A binder for this site on COP9 signalosome complex subunit 8, from Cunninghamellaceae, has to satisfy two kinds of chemistry at once. The largely helical surface mixes acidic and basic side chains, which are costly to bury without partners, with aliphatic and aromatic ones that can be shielded from water. The structures and binding effects described here are all computed, and none has been measured.

Target sequence: MIDAYITEKDYTGLLNACEEYELKYDTLMTPILPLTQVYTAYLGSYIIADDLHSARFLRKRMLIKAETHQWALETETETMWQVCAALWKTDYNAAYHFLNDPTHWSTLITPMISDILESIRERVVLLLAKAYTTITMDNVISYFGMQEQDVVQALSTKGWTYDSTTKTFTTKKLGTYDDPGD

Starting design, a 64-residue minibinder: MSDEFEKEHSPGEVKEAVEALKKLRERRKNPEDLVRFVKIQNLSILPDELKEEYKKLMKEVLSQ

In silico complex, binder last:
């Protein structure tokens, strides 16, 4: 079930399914999965949905349930939570430290990590383009968790220009002319 | 090491619950679903002294 949603890249469907499963869990006589095996994908789907407030409330619920039922939360769940906490603090270096190390992630979750990274980077591009007309490489590089040449290539794809002499990007604003009026 | 993101009852917790509700409304347009999920997701973990404030704000959000 979780693997099918990830394979299809249907993260809205995954999030909705995780919420339904949590809602019904205590009424299931023979649950297909322990709820503790759902939490990692559940947290990750909130990151993709850009809904860290809900992720925080999910964290509170999972801690209460784990204490009440004496559940051991998975290490993978704790790692995904650390990503949520880092993003909330806008500590992208910490978030990428966890996301970019493949030893943290199971074979089930590994393909979701790529989509989480893409989602974070897309949001950062929009945020920086709204906040800055120009921004230096030094001030932007930590937001992307990749090498300088890869950052230049990625932002060039978004229509940004780079002056290698000043090490400065000129951003491209999307909100007023790139809306789907076409 | 714990941070503010993990603190129970952080300042503005009702406001944070409202933001989560707004996101839920964007994904789940059926009003019956919204009521069921809000009951479990937010009200079950808010302190009793904050529940009445949240219920007022929830009604405002859901009436939009």
């Amino acid at each position: 079930m979780i693997d099918a949603y990830i394979t299809e890249k249907d993260y809205t469907g995954l999030l909705n399914a995780c919420e339904e499963y949590e809602l019904k869990y205590d009424t299931l006589m023979t649950p297909i999965l322990p709820l503790t095996q759902v939490y990692t994908a559940y947290l990750g789907s909130y990151i993709i949905a850009d809904d860290l407030h809900s992720a925080r409330f999910l964290r509170k619920r999972m801690l209460i349930k784990a204490e009440t039922h004496q559940w051991a939360l998975e290490t993978e769940t704790e790692t995904m939570w650390q990503v949520c906490a880092a993003l909330w603090k806008t500590d992208y270096n910490a978030a990428y430290h966890f996301l970019n190390d493949p030893t943290h992630w199971s074979t089930l979750i590994t393909p979701m990590i790529s989509d989480i990274l893409e989602s974070i980077r897309e949001r950062v591009v929009l945020l920086l383009a709204k906040a800055y007309t120009t921004i230096t490489m030094d001030n932007v590089i930590s937001y992307f968790g990749m090498q300088e040449q890869d950052v230049v290539q990625a932002l060039s794809t978004k229509g940004w220009t780079y002056d290698s002499t000043t090490k400065t990007f000129t951003t491209k604003k999307l909100g007023t002319y790139d809306d789907p009026g076409d | 090491m714990s941070d503010e993101f993990e603190k129970e009852h952080s300042p503005g917790e009702v406001k944070e619950a409202v933001e989560a509700l707004k996101k839920l409304r964007e994904r789940r347009k059926n009003p019956e679903d919204l009521v069921r999920f809000v009951k479990i997701q937010n009200l079950s973990i808010l302190p009793d002294e904050l529940k009445e404030e949240y219920k007022k704000l929830m009604k405002e959000v859901l009436s939009q």

Each round makes substitutions in the reference, the best binder so far.

## Round 1: F5G

F5G leaves predicted binding about the same, and the reference stands. The binder's loop residue Phe5 lies against target Arg56, Trp81, Ala85 and Trp88, with a backbone hydrogen bond to Arg56. Glycine keeps no lasting contact, so these interactions seem to contribute little overall.

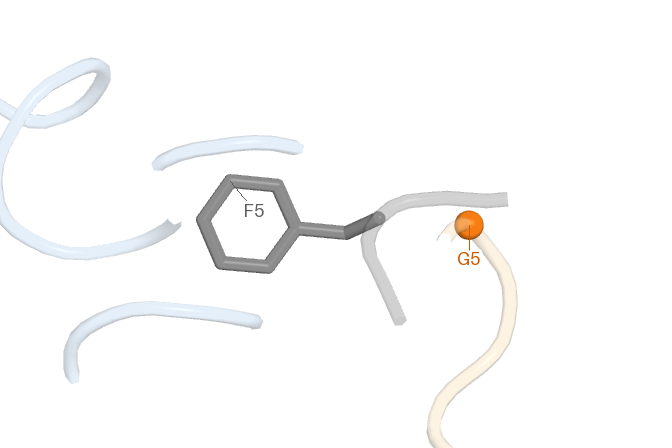
F5G, with the old binder overlaid on the new pose and no target residue near enough to draw; close-ups show old side chains in gray, new ones in orange and target residues in blue. These views use one predicted model apiece and draw its polar contacts as dashes; some don't hold up in repeat predictions, and the text doesn't count them.

## Round 2: F37Y

F37Y gives a predicted loss and is dropped. Phe37, in the binder's second helix, rests against target Glu19, Glu20 and Leu23. With tyrosine, the binder cannot be placed reliably. The added hydroxyl may be hard to accommodate where the ring meets the target.

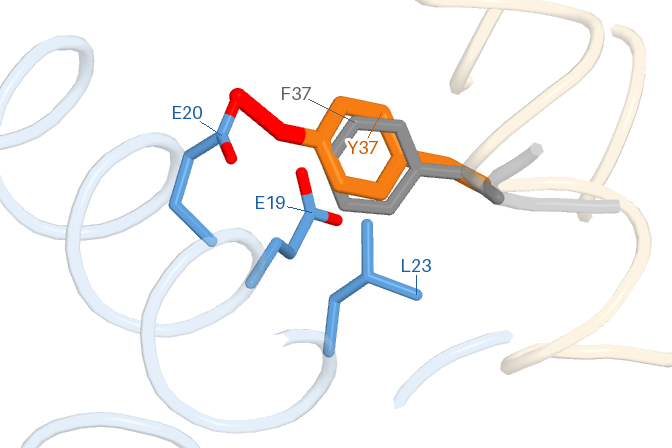
F37Y with target Glu19, Glu20 and Leu23.

## Round 3: F5V and R28M

With F5V and R28M, predicted binding is far weaker, and neither is kept. Binder loop residue Arg28 forms salt bridges with target Glu19 and Glu20 and a hydrogen bond to the Asn16 backbone. Methionine cannot replace these, valine removes the ring at position 5, and no dependable pose emerges. Round 1 makes R28M the likelier cause, though neither substitution is tested alone.

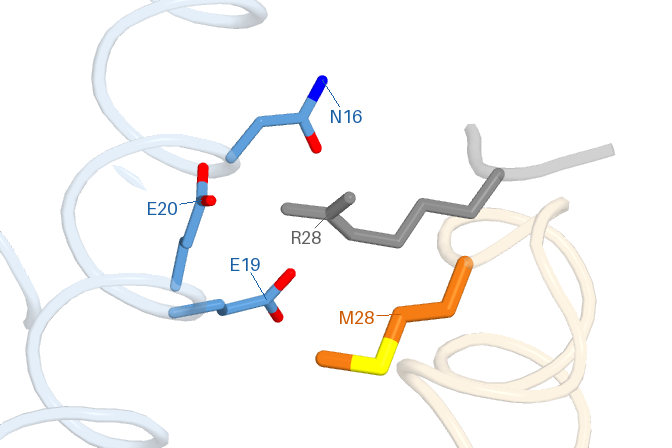
R28M with target Asn16, Glu19 and Glu20.

## Round 4: R28W and N42L

R28W with N42L is superior by the score and becomes the reference. Trp28 gives up arginine's salt bridges but lies against target Glu19 and hydrogen-bonds to it, so a positive charge is not essential here. In the second helix, Asn42 only grazes target Phe57, whereas the nonpolar Leu42 settles against the ring. Either substitution could account for the gain.

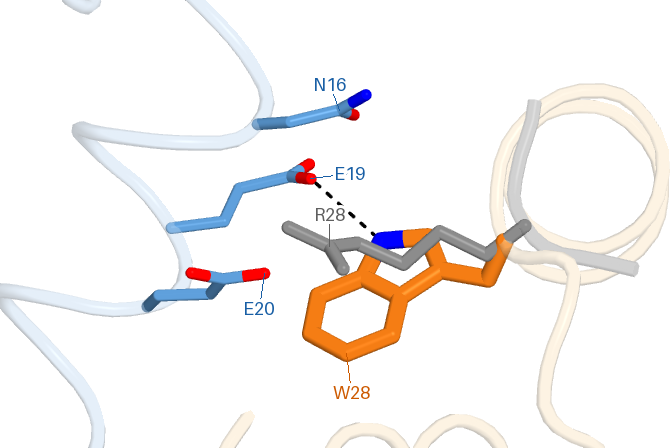
R28W with target Asn16, Glu19 and Glu20.

## Round 5: K23E

K23E is computed to be highly unfavorable and is discarded. Lys23, in the binder's first helix, hydrogen-bonds to the backbone of target Asp50 and touches Asp51. The glutamate variant has no reliable pose, probably because it removes the donor and brings negative charge to an acidic loop.

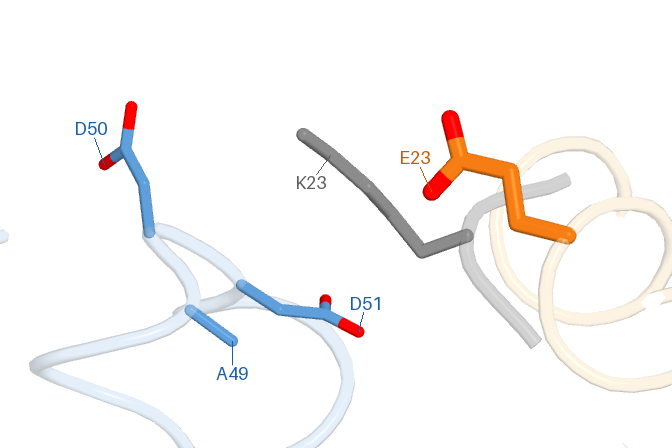
K23E with target Ala49, Asp50 and Asp51.

## Round 6: L42M and I45L

L42M and I45L together bring a predicted gain, and both are carried forward. Met42 keeps leucine's contact with target Phe57. Nearby in the second helix, Leu45 retains isoleucine's contacts with target Phe57 and Arg61 but loses Lys60. The chemistry stays hydrophobic, so a better fit of shapes is plausible, although the contacts do not establish it.

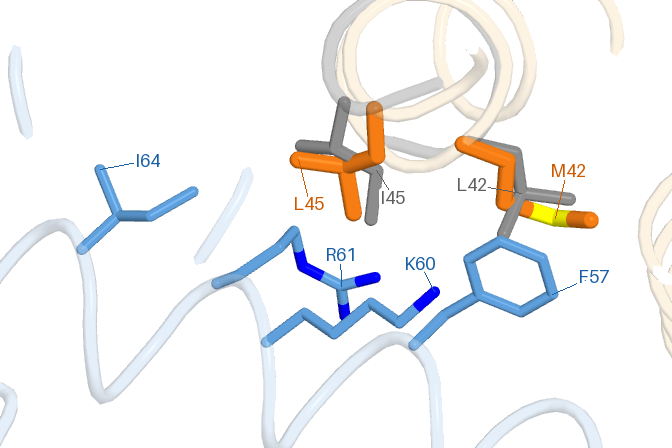
I45L and L42M with target Phe57, Lys60, Arg61 and Ile64.

## Round 7: E16D and F37L

Predicted binding is weaker with E16D and F37L, so the reference stays. In the binder's first helix, Asp16 preserves glutamate's salt bridge to target Arg56 and its contact with His53, but no longer reaches Trp88. Leu37 keeps target Leu23 and loses Glu19. Both side chains shrink, and either loss of surface may matter.

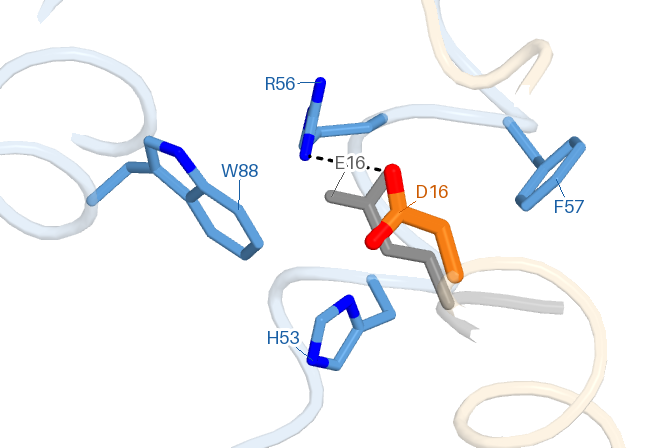
E16D with target His53, Arg56, Phe57 and Trp88.

## Round 8: R27Q

R27Q causes a large predicted loss and is set aside. Arg27, in the first helix, stretches along target Thr12 and Leu15, hydrogen-bonds to Asn16 and forms a salt bridge with Glu19. Glutamine leaves the pose uncertain, presumably because a shorter, neutral side chain cannot serve all these partners.

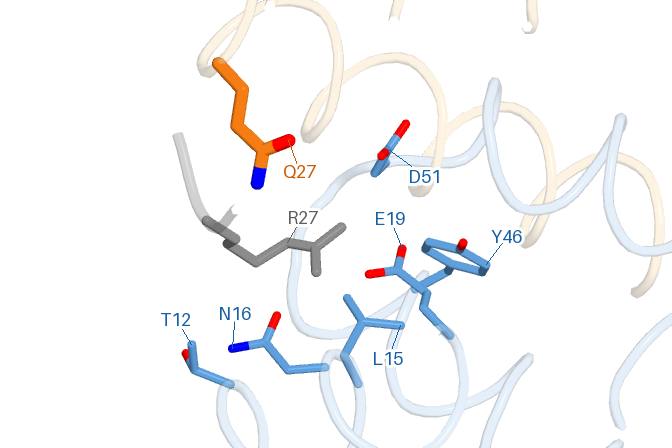
R27Q, overlaid on the earlier design's pose, with target Thr12, Leu15, Asn16, Glu19, Tyr46 and Asp51.

## Round 9: R36K and L45A

The pair R36K and L45A is far inferior by the score and is not kept. In the second helix, Lys36 contacts target Leu23, which arginine only brushes. Ala45 still touches target Phe57 but exchanges Arg61 for Lys60, and binder Gln41 loses its backbone hydrogen bond to Arg61. Lost hydrophobic bulk at position 45 is a reasonable explanation, but R36K may contribute.

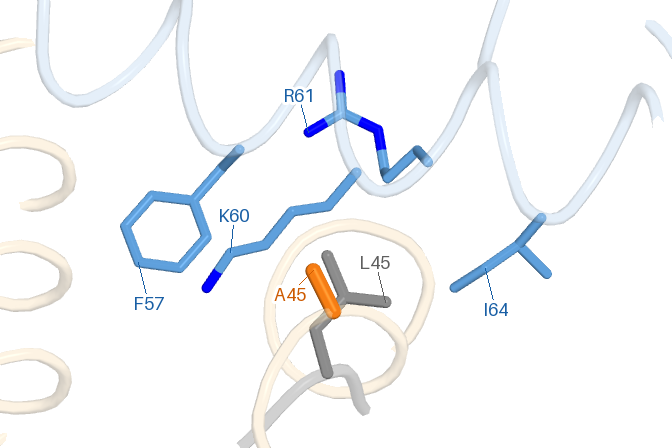
L45A with target Phe57, Lys60, Arg61 and Ile64.

## Round 10: F37L

On its own, F37L is computed to be unfavorable, leaving the reference unchanged. Leucine here touches target Glu19 and Leu23, just as phenylalanine does. Elsewhere, however, binder Ala20 loses target His53, Gln41 loses a hydrogen bond to Arg61, and Leu46 loses Phe57. The ring may help seat the whole binder, and its removal could suffice to explain round 7.

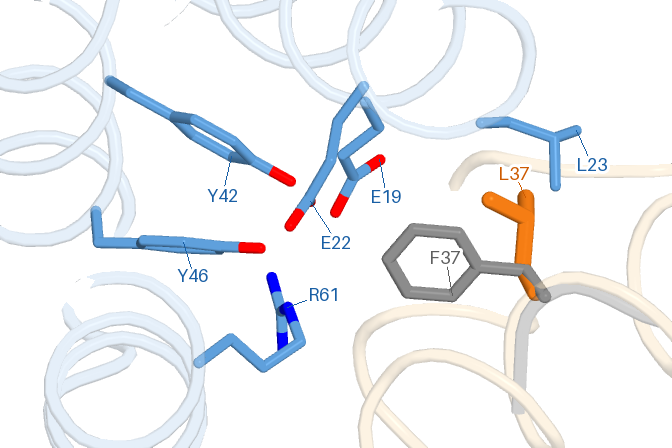
F37L with target Glu19, Glu22, Leu23, Tyr42, Tyr46 and Arg61.

## Round 11: K7I and A20M

K7I and A20M make predicted binding much weaker, and both are dropped. The binder's loop residue Lys7 makes a backbone hydrogen bond to target Arg56, while Ile7 merely skims Lys60. In the first helix, Met20 meets target His53 and Ser54 as alanine does, but binder Glu19 loses His53. Methionine may crowd a close approach, though the two effects cannot be separated.

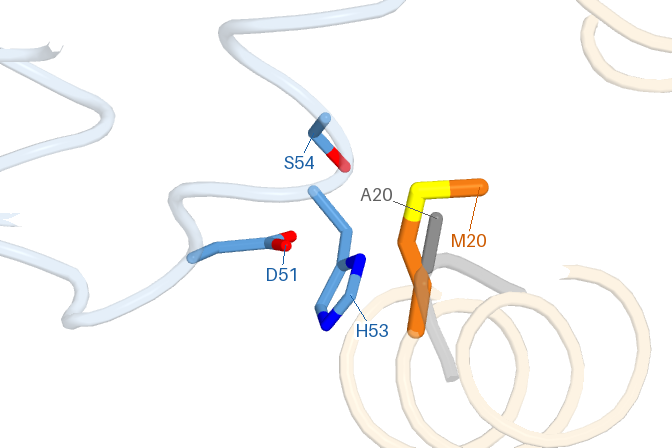
A20M with target Asp51, His53 and Ser54.

## Round 12: L24D and R27K

A large predicted loss follows L24D and R27K, which are also discarded. Leu24, in the first helix, lightly touches target Glu19, Tyr46 and Ser54, so aspartate would put like charges close together. Lysine retains the charge of binder Arg27 but lacks its branched array of hydrogen-bond donors. No trustworthy pose results, and either substitution could be responsible.

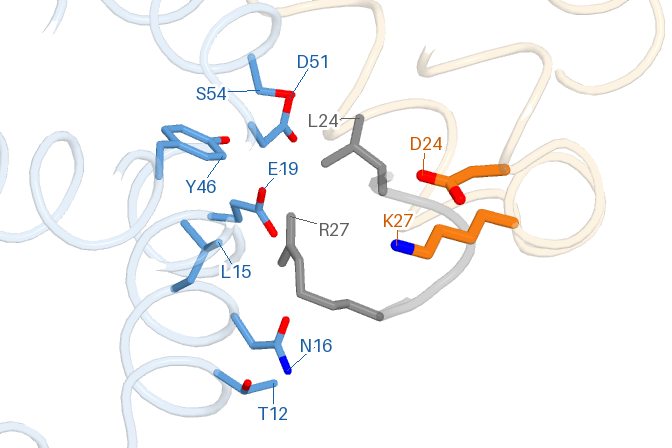
R27K and L24D, overlaid on the earlier design's pose, with target Thr12, Leu15, Asn16, Glu19, Tyr46, Asp51 and Ser54.

## Round 13: E19K

E19K is inferior by the score and is not retained. The binder's Glu19, in the first helix, rests against target His53, while lysine finds no lasting partner. Binder Glu16 gains a hydrogen bond to His53, which apparently does not compensate.

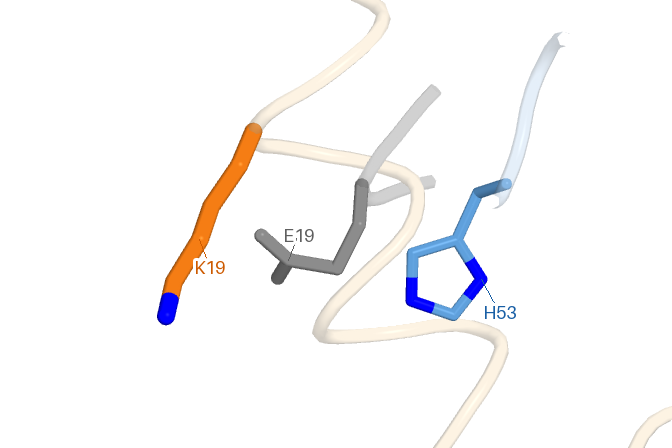
E19K with target His53.

## Round 14: F5Q

With F5Q, predicted binding is stronger, and the variant becomes the reference. Like glycine in round 1, glutamine gives up the contacts of Phe5 with target Arg56, Trp81, Ala85 and Trp88. A polar side chain may suit an exposed loop, but no new contact explains the gain.

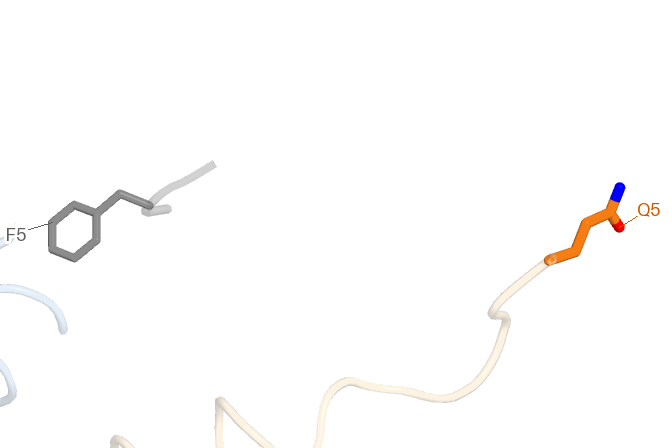
F5Q, with the old binder overlaid on the new pose and no target residue near enough to draw.

## Round 15: Y54F

Y54F is computed to be favorable and is carried forward. Position 54 lies in the binder's third helix, and neither ring consistently touches the target. Removing the hydroxyl might improve the binder's own packing, but the interface contacts offer no explanation.

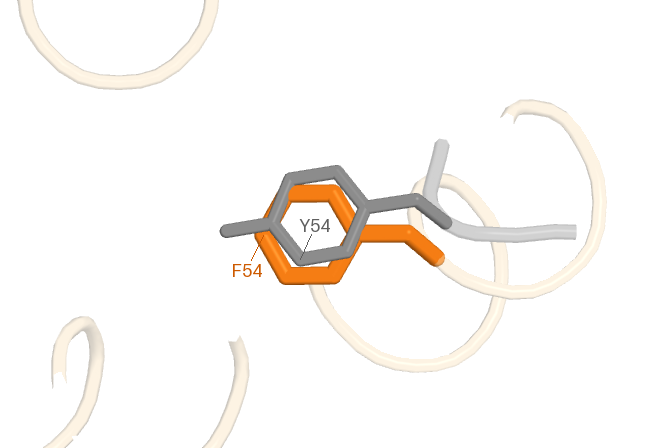
Y54F, with no target residue near enough to draw.

## Round 16: E16D and E19Y

E16D with E19Y yields a predicted loss, and the reference stands. Binder Asp16 keeps the salt bridge to target Arg56 and adds a hydrogen bond to His53, but again falls short of Trp88. Tyr19 touches His53 as glutamate does. The shorter acid may be the cost, although E16D is never tested alone.

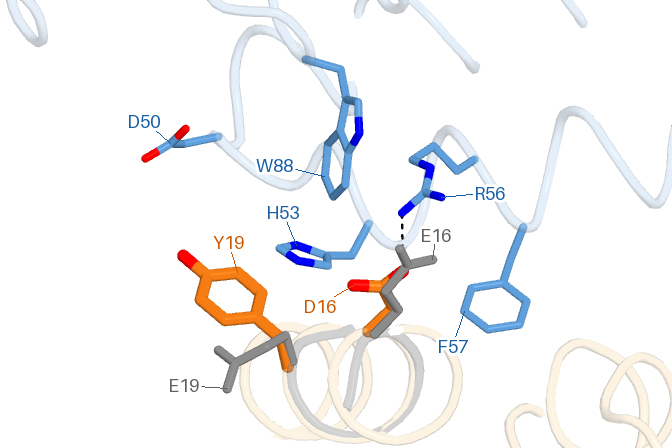
E16D and E19Y with target Asp50, His53, Arg56, Phe57 and Trp88.

## What the target asks of a binder

The best design is the reference from round 15, carrying F5Q, R28W, N42M, I45L and Y54F. Its predicted binding is far stronger than the starting design's, and its interface is modelled with confidence.

Final design: MSDEQEKEHSPGEVKEAVEALKKLRERWKNPEDLVRFVKIQMLSLLPDELKEEFKKLMKEVLSQ

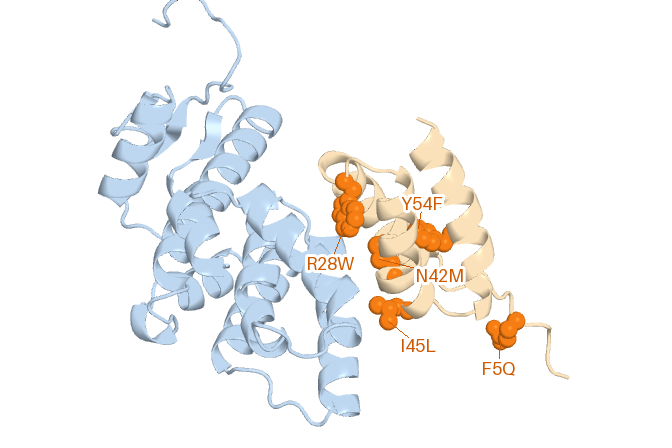
The final complex, with the target in pale blue, the binder in pale orange and side chains that differ from the start as orange spheres.

The predictions favor positive charge on the binder's first helix, with Lys23 at the target's Asp50–Asp51 loop and Arg27 reaching target Asn16 and Glu19. Trp28 can serve that glutamate too, without a charge. Around target His53 and Arg56, they favor glutamates at binder positions 16 and 19 and, tentatively, a small residue at 20.

Nonpolar contacts carry much of the rest. Binder Phe37 and Ile40 cover target Leu23, while Ala17, Met42, Leu45 and Leu46 gather around target Phe57. Away from the interface, Gln5 and Phe54 are preferred.

The clearest substitutions to avoid, by these predictions, are an acid at 23, glutamine at 27, lysine at 19, and tyrosine or leucine at 37. Shortening 16 or 45, enlarging 20 and placing an acid at 24 also look risky, although that evidence comes only from paired substitutions.